# Nanobody design against Sphingomonas 5-formyltetrahydrofolate cyclo-ligase

Target sequence: ARRVLDHITPGAVVALYHALPDELDPAPLAGILAARGHALALPQVAPDHVTMRFVAWQPGDPLIRAEFGLLHPAAGHEVAPTIVLTPLVGFDRAGRRVGQGAGHYDRAFAALPGAVRIGYAWSVQETDAVPHDPWDVGLHAIVTEREWIGVETVA

Starting nanobody, numbered sequentially along the chain: QVQLVESGGGVVQAGGSLRLSCAASGSISSINRVAWYRQAPGNVRRLVAAIFTILDITNYEDSVRGRFTISRDNAENTVSLQMNSLKPEDTAIYYCNVVRPDPTRGKYIDSWGQGTQVTVSS

A model of the two together, with the target as the first chain:
Amino acid sequence: ARRVLDHITPGAVVALYHALPDELDPAPLAGILAARGHALALPQVAPDHVTMRFVAWQPGDPLIRAEFGLLHPAAGHEVAPTIVLTPLVGFDRAGRRVGQGAGHYDRAFAALPGAVRIGYAWSVQETDAVPHDPWDVGLHAIVTEREWIGVETVA
Amino acid sequence: QVQLVESGGGVVQAGGSLRLSCAASGSISSINRVAWYRQAPGNVRRLVAAIFTILDITNYEDSVRGRFTISRDNAENTVSLQMNSLKPEDTAIYYCNVVRPDPTRGKYIDSWGQGTQVTVSS
Repeated sequence: ARRVLDHITPGAVVALYHALPDELDPAPLAGILAARGHALALPQVAPDHVTMRFVAWQPGDPLIRAEFGLLHPAAGHEVAPTIVLTPLVGFDRAGRRVGQGAGHYDRAFAALPGAVRIGYAWSVQETDAVPHDPWDVGLHAIVTEREWIGVETVA
Repeated sequence: QVQLVESGGGVVQAGGSLRLSCAASGSISSINRVAWYRQAPGNVRRLVAAIFTILDITNYEDSVRGRFTISRDNAENTVSLQMNSLKPEDTAIYYCNVVRPDPTRGKYIDSWGQGTQVTVSS
């Protein structure tokens, strides 16, 4: 089990995601978090394909297919997550990431100043340095199957 | 609603220290993030340091890491910034900021103090 789970205070709202084939799948973590009393959320991209919000969800709640095969809760209200598990293609130890739809999470993070941004990744996705722009939003930590990587300076 | 009052600013020689304090009305233990920002003349307000309560993560601007320490005291309902080895570049108005969820809207609400001037003379 990941040691970060031992440090989450009760009442967290943890945003997860539906993993693509090469992404680390947070689904096994969802059951553990729910059993500890944490609220969960999944992302929902609006019809404009730009705006992303987080919708309350629990394991077992019905999902519906939206455009482009994306899944989101059939019912639920928008929540402000306290932790956002963030899918990525690659990361570095400075908290930089490359994502497949990079603009959605960066824009969502700007609206969620109280949320801890955690990269959820396989260790093989680490690279020496991720190219970055000044407006890219960094991660506060990355958790892999092997370790927790804390990022003390987030750009 | 949370009201914030900063104190501890002033004029100090380069290499010196200051401790900023921020008193909050209401409990800061219900708050997701406490932070200090600063704004130098002609510049945008920028994050200096933050504490996230859910995972006890602290976060610093690169230029202050190792010199500044953010802390919170839930019993005293305060947020502090210890600033050591001050440089003229640290001259700015420093603002206390807290962020909490709006339970009815799925968004965050932030509150800001009025700011306190820190001036580091060479």

Every structure and effect described here was predicted by computation, not measured.

## Round 1: L55K

Relative to the parent, L55K made the predicted interaction far weaker. In CDR2, L55 had rested against target H7, I8 and I83, whereas the lysine variant could not be placed reliably. A charge was probably ill suited to this largely nonpolar patch.

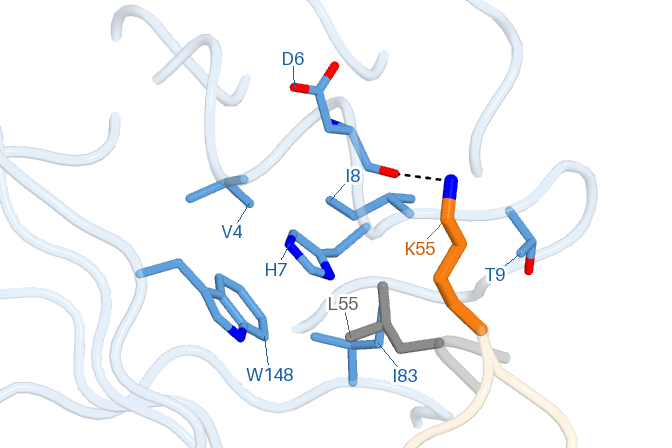
L55K near target H7, I8 and I83, with the old side chain gray, the new one orange and target residues blue. Dashes in these pictures mark polar contacts in a single prediction; only those that persist from model to model count as bonds in the text.

## Round 2: T58I

Following T58I, predicted binding was essentially unaltered. This CDR2 threonine had only grazed target E152, and isoleucine made no consistent contact, so the added hydrophobic surface apparently went unused. The parent was kept.

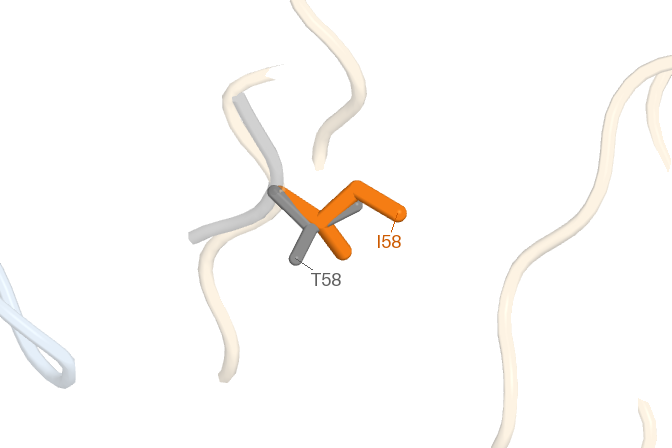
T58I, with no target residue close enough to be drawn.

## Round 3: V99P

Were the binder to take on V99P, little change in binding would be expected. The CDR3 proline kept valine's contact with target P113 and reached G114. Binder R33, L47 and K107 gained contacts while N32 and F52 lost some, perhaps an even trade. The mutation was not carried forward.

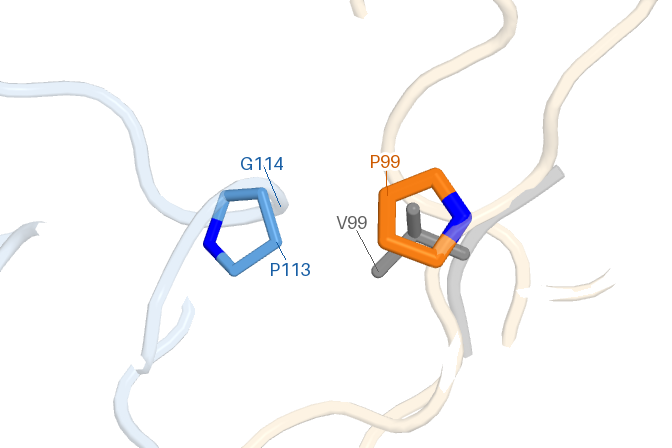
V99P beside target P113 and G114.

## Round 4: F52L + G106F

Compared with the parent, F52L + G106F made the modelled interaction much weaker. F52 in CDR2 had covered target G114, A115, V116 and H140, while G106 in CDR3 had skimmed E78, V79 and A80. The variant had no dependable pose. Losing the ring or crowding CDR3 could each have been responsible.

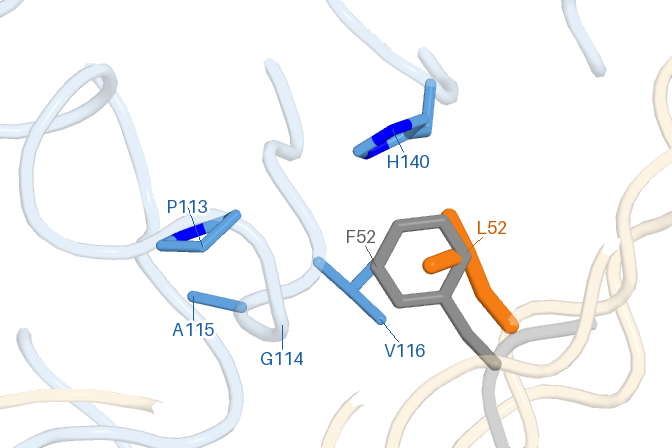
F52L beside target G114, A115, V116 and H140.

## Round 5: I54L + Y108Q

Following I54L + Y108Q, predicted binding was sharply reduced. In CDR2, leucine kept isoleucine's contact with target A12 and gained a backbone hydrogen bond to T9, but lost T82 and I83. In CDR3, glutamine retained tyrosine's contacts with target L112 and G114, but lost A80, P113 and the hydrogen bond to the P81 backbone. Both sites gave up packing, so neither could be singled out.

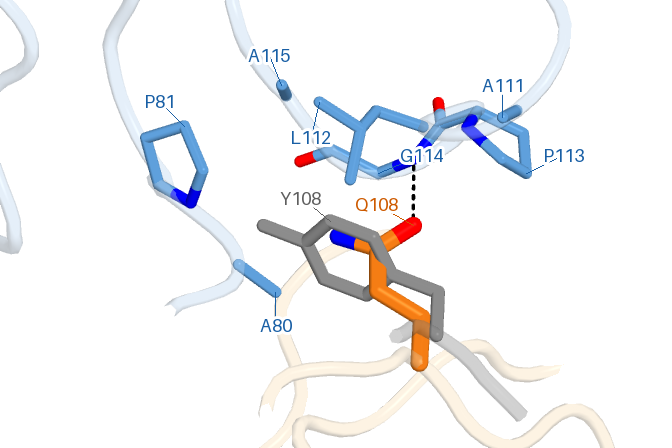
Y108Q among target A80, P81, L112, P113 and G114.

## Round 6: F52G

Adopting F52G would be expected to cause a large loss of binding. With no side chain left to cover target G114, A115, V116 and H140, no convincing complex emerged. The ring appeared to be an anchor, although glycine may also have loosened CDR2.

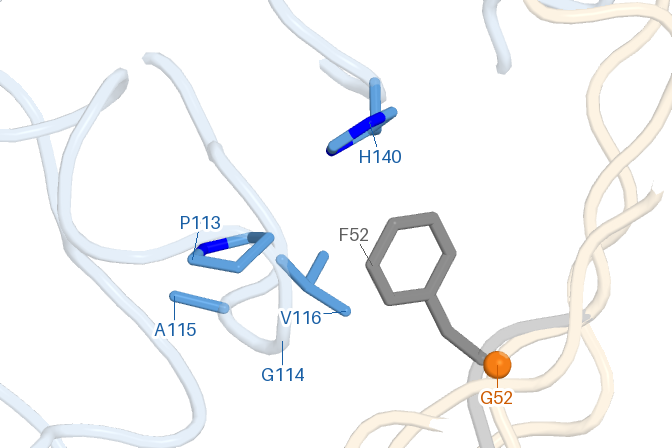
F52G laid onto the parent's pose, near target G114, A115, V116 and H140.

## Round 7: L55S

Relative to the parent, L55S made the predicted interaction weaker. Leucine's packing against target H7, I8 and I83 gave way to glancing contact with H7 and V116. Serine was probably too small and polar to replace it, despite new contacts from binder Y60 and R65.

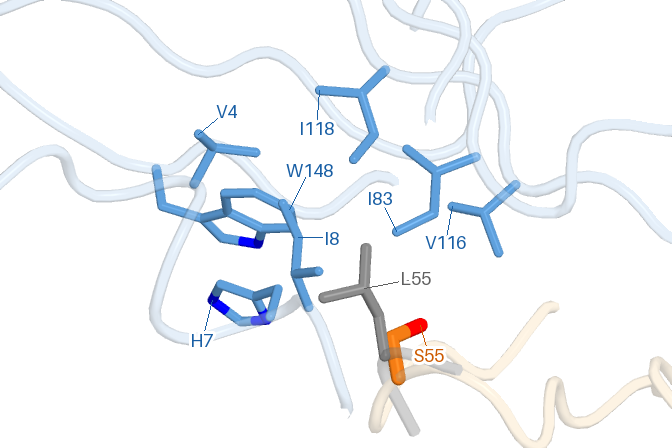
L55S near target H7, I8, I83 and V116.

## Round 8: I54S

Following I54S, predicted binding was enhanced, and the variant became the parent. Serine gave up target A12 but stayed against T82 and I83, adding a hydrogen bond to T82 and a backbone-to-backbone one with T9. Binder T53 also bonded to T9, and N32 reached T82. A small polar residue probably let CDR2 settle closer, outweighing the contacts that framework Y60, D62 and R65 lost with target E152 and T153.

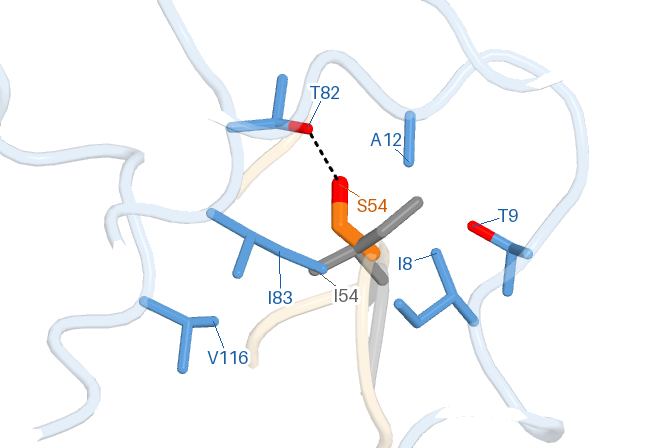
I54S among target T9, A12, T82 and I83.

## Round 9: N59R

With N59R, an improvement in binding was predicted, and the mutation was carried forward. The CDR2 asparagine had by then only brushed target H140 and E152. Arginine formed a salt bridge with E152, hydrogen-bonded to the backbones of H140, V151 and V154, and lay along E152, V154 and A155. Its length and positive charge seemed well matched to this acidic side chain and the nearby carbonyls. Framework L47 also reached target A155.

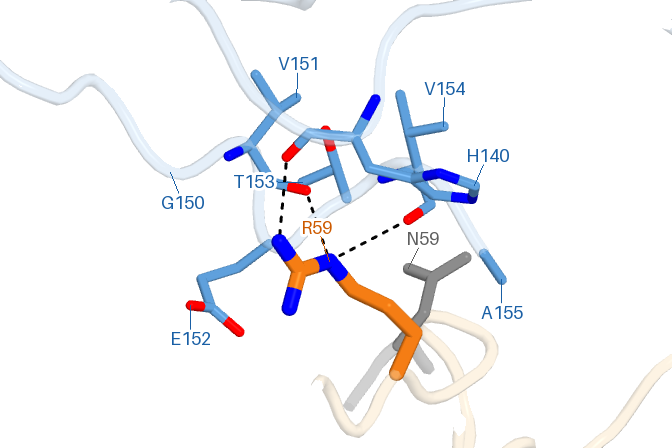
N59R among target H140, V151, E152, V154 and A155.

## Round 10: S54I + V99I

Against the new parent, S54I + V99I made the computed interaction far weaker. Restoring isoleucine at 54 recovered target A12 but removed the hydrogen bond to T82 and the backbone-to-backbone bond with T9. I99 met target P113 just as valine had. Round 8 made the reversion the likelier cause, though V99I was not tested alone.

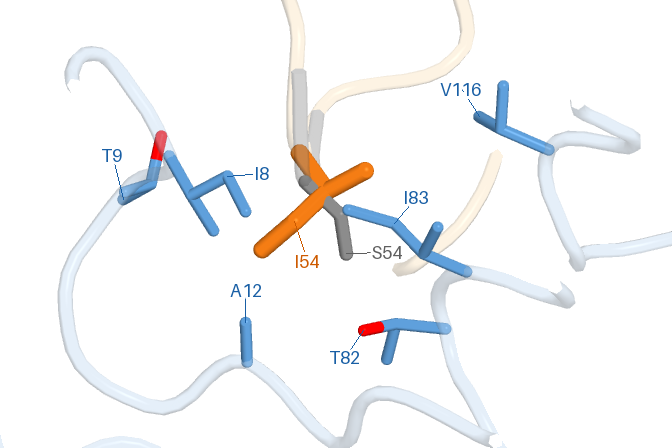
S54I among target T9, A12, T82 and I83.

## Round 11: R33K + R59T

Following R33K + R59T, predicted binding fell steeply. In CDR1, lysine touched target G114 where arginine had touched P113. Threonine at 59 kept only a hydrogen bond to the target's V154 backbone, losing the salt bridge and the rest of arginine's network. That loss was a plausible cause, but R33K may have contributed.

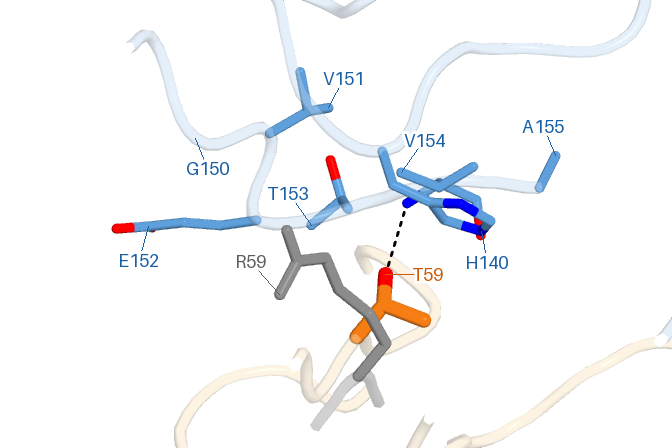
R59T near target H140, V151, E152 and V154.

## Round 12: L55T

Were the binder to take on L55T, a large loss of binding would be expected. L55 in this parent lay against target I8 and W148, and the threonine variant found no reliable placement. A short, partly polar side chain probably could not substitute against these hydrophobic residues.

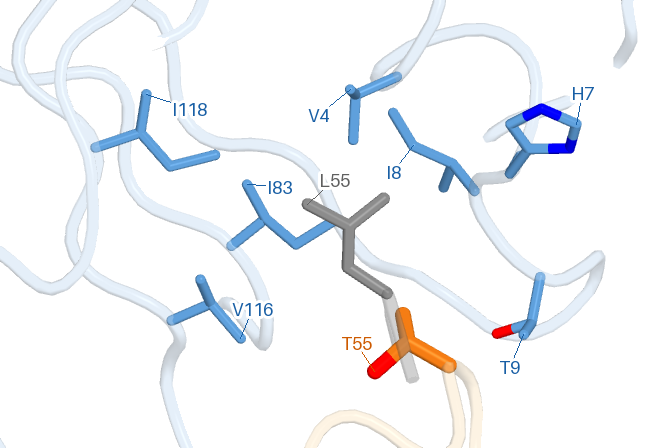
L55T laid onto the parent's pose, near target H7, I8 and I83.

## Round 13: R33S + F52H

Relative to the parent, R33S + F52H made the predicted interaction much weaker. R33 had touched target P113, and F52 had spanned G114 to V116 and H140, but the variant's pose was uncertain. Histidine's smaller, more polar ring may have suited that surface poorly, although its effect could not be separated from that of R33S.

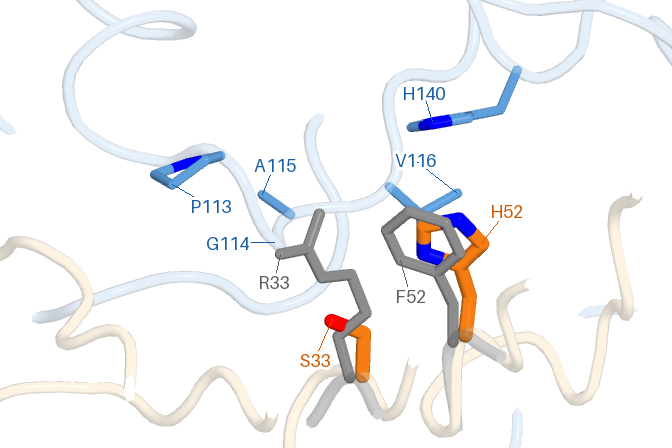
F52H + R33S near target P113, G114, A115, V116 and H140.

## Round 14: N32T + K107T

Following N32T + K107T, predicted binding was enhanced, and both mutations entered the parent. In CDR1, threonine kept asparagine's contact with target T82 and added a hydrogen bond to the G114 backbone. In CDR3, K107 had only grazed target A80, its starting salt bridge with E78 already gone, and threonine was similarly peripheral. Binder L55 also gained contact with target H7. The new hydrogen bond offered an explanation, but neither mutation was tested alone.

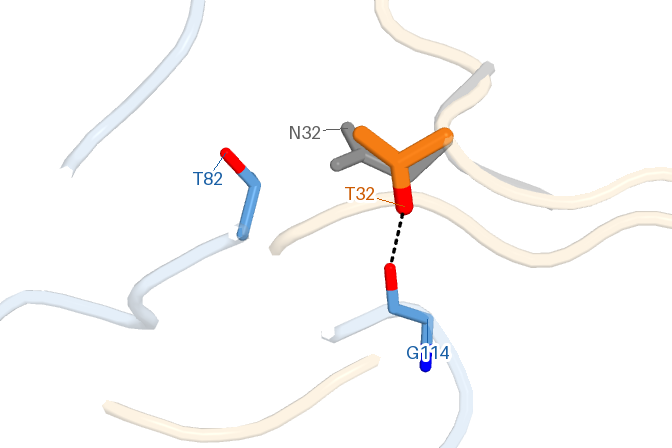
N32T beside target T82 and G114.

## Round 15: L55T

Introducing L55T into the updated parent was predicted to cause a large loss of binding. Leucine had nestled among target V4, H7, I8 and W148, whereas threonine touched I83 and V116 instead. Leaving that hydrophobic cluster was the likely cost, though the contacts did not explain why threonine fared worse than serine had in an earlier parent.

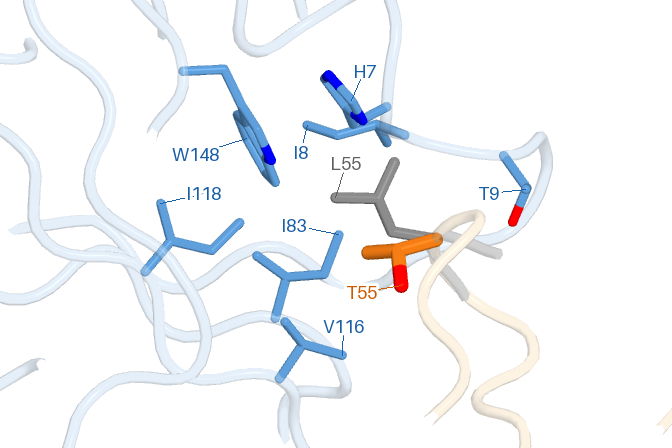
L55T near target H7, I8, I83, V116 and W148.

## Round 16: F52L

Compared with the parent, F52L made the modelled interaction far weaker. Leucine kept target V116 and H140 but lost G114 and A115, and binder I57 lost V116. Tested alone, the mutation suggested that hydrophobicity was not enough here: phenylalanine's broad, flat ring could cover a stretch that leucine could not.

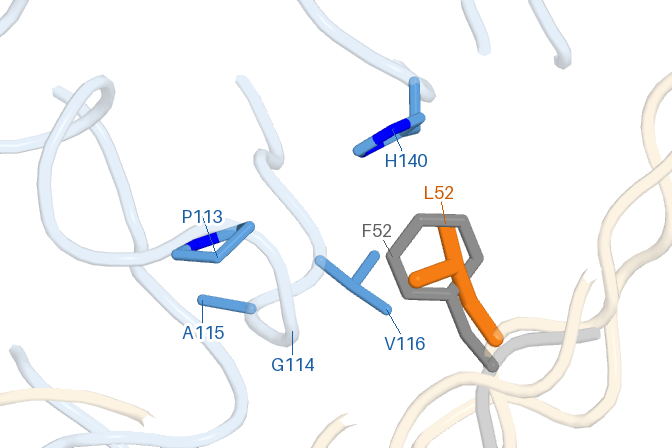
F52L beside target G114, A115, V116 and H140.

## Round 17: F52L + S54N

Following F52L + S54N, predicted binding was greatly reduced. No trustworthy pose remained to show whether asparagine could preserve serine's hydrogen bonds with target T9 and T82. F52L alone had already been very costly, so this round said little about S54N.

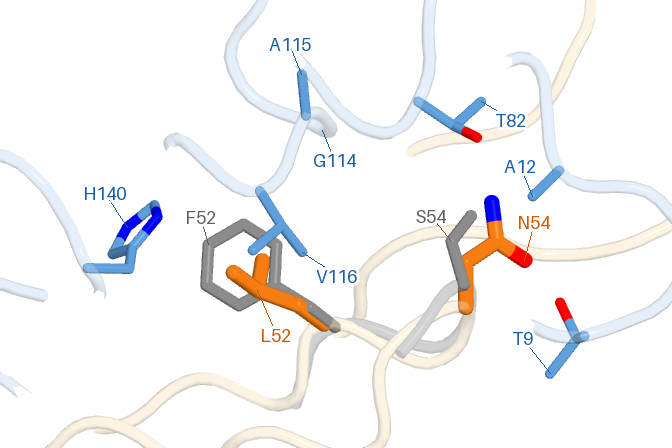
S54N + F52L laid onto the parent's pose, near target T9, T82, G114 and V116.

## Round 18: R59L

Were the binder to take on R59L, a loss of binding would be expected. Leucine lay against target H140 and E152 but could supply neither arginine's salt bridge nor its hydrogen bonds. A new backbone bond between binder Y60 and target V154 apparently did not compensate, and the parent was kept.

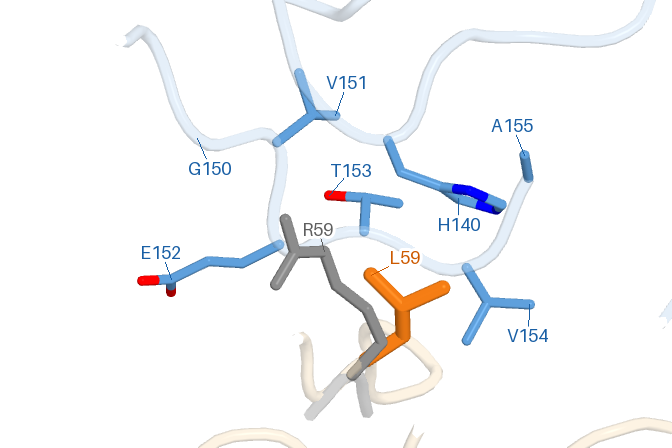
R59L near target H140, V151, E152 and V154.

## The final design

The best design came from round 14 and carried N32T + I54S + N59R + K107T. It was predicted to bind far better than the starting nanobody, with a confidently modelled interface.

Final sequence: QVQLVESGGGVVQAGGSLRLSCAASGSISSITRVAWYRQAPGNVRRLVAAIFTSLDITRYEDSVRGRFTISRDNAENTVSLQMNSLKPEDTAIYYCNVVRPDPTRGTYIDSWGQGTQVTVSS

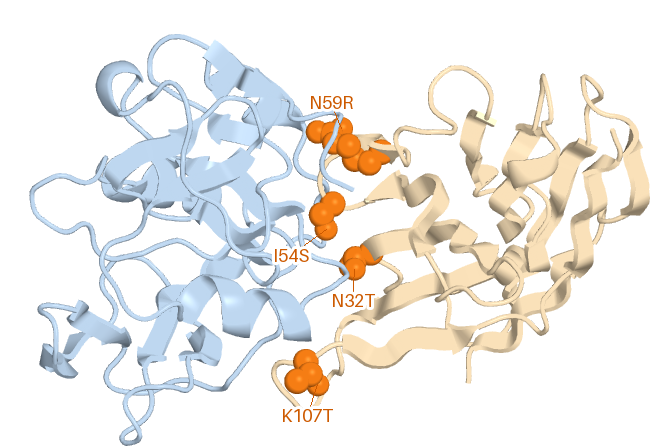
The final complex, with the target pale blue, the binder pale orange and side chains that differ from the start as orange spheres.

## What this target wants from a binder

The predictions favored an interface carried largely by CDR2, with two hydrophobic anchors. Binder position 52 did best as phenylalanine, spread over target G114, A115, V116 and H140. Position 55 did best as leucine, among target V4, H7, I8 and W148. Between them, position 54 favored a small hydrogen-bonding serine beside target T9 and T82. Position 59 favored arginine, long enough to pair with target E152 and bond to the surrounding backbone.

Outside CDR2, the best model had binder T32 hydrogen-bonded to the target's G114 backbone and Y108 lying across target A80 and L112 to G114. Both looked worth keeping, though each position was only changed alongside another. Positions 58 and 99 each accepted a substitution with little predicted effect.

The predictions argued against shrinking F52, putting a polar or charged residue at 55, restoring isoleucine at 54, or replacing R59 with a shorter, uncharged side chain.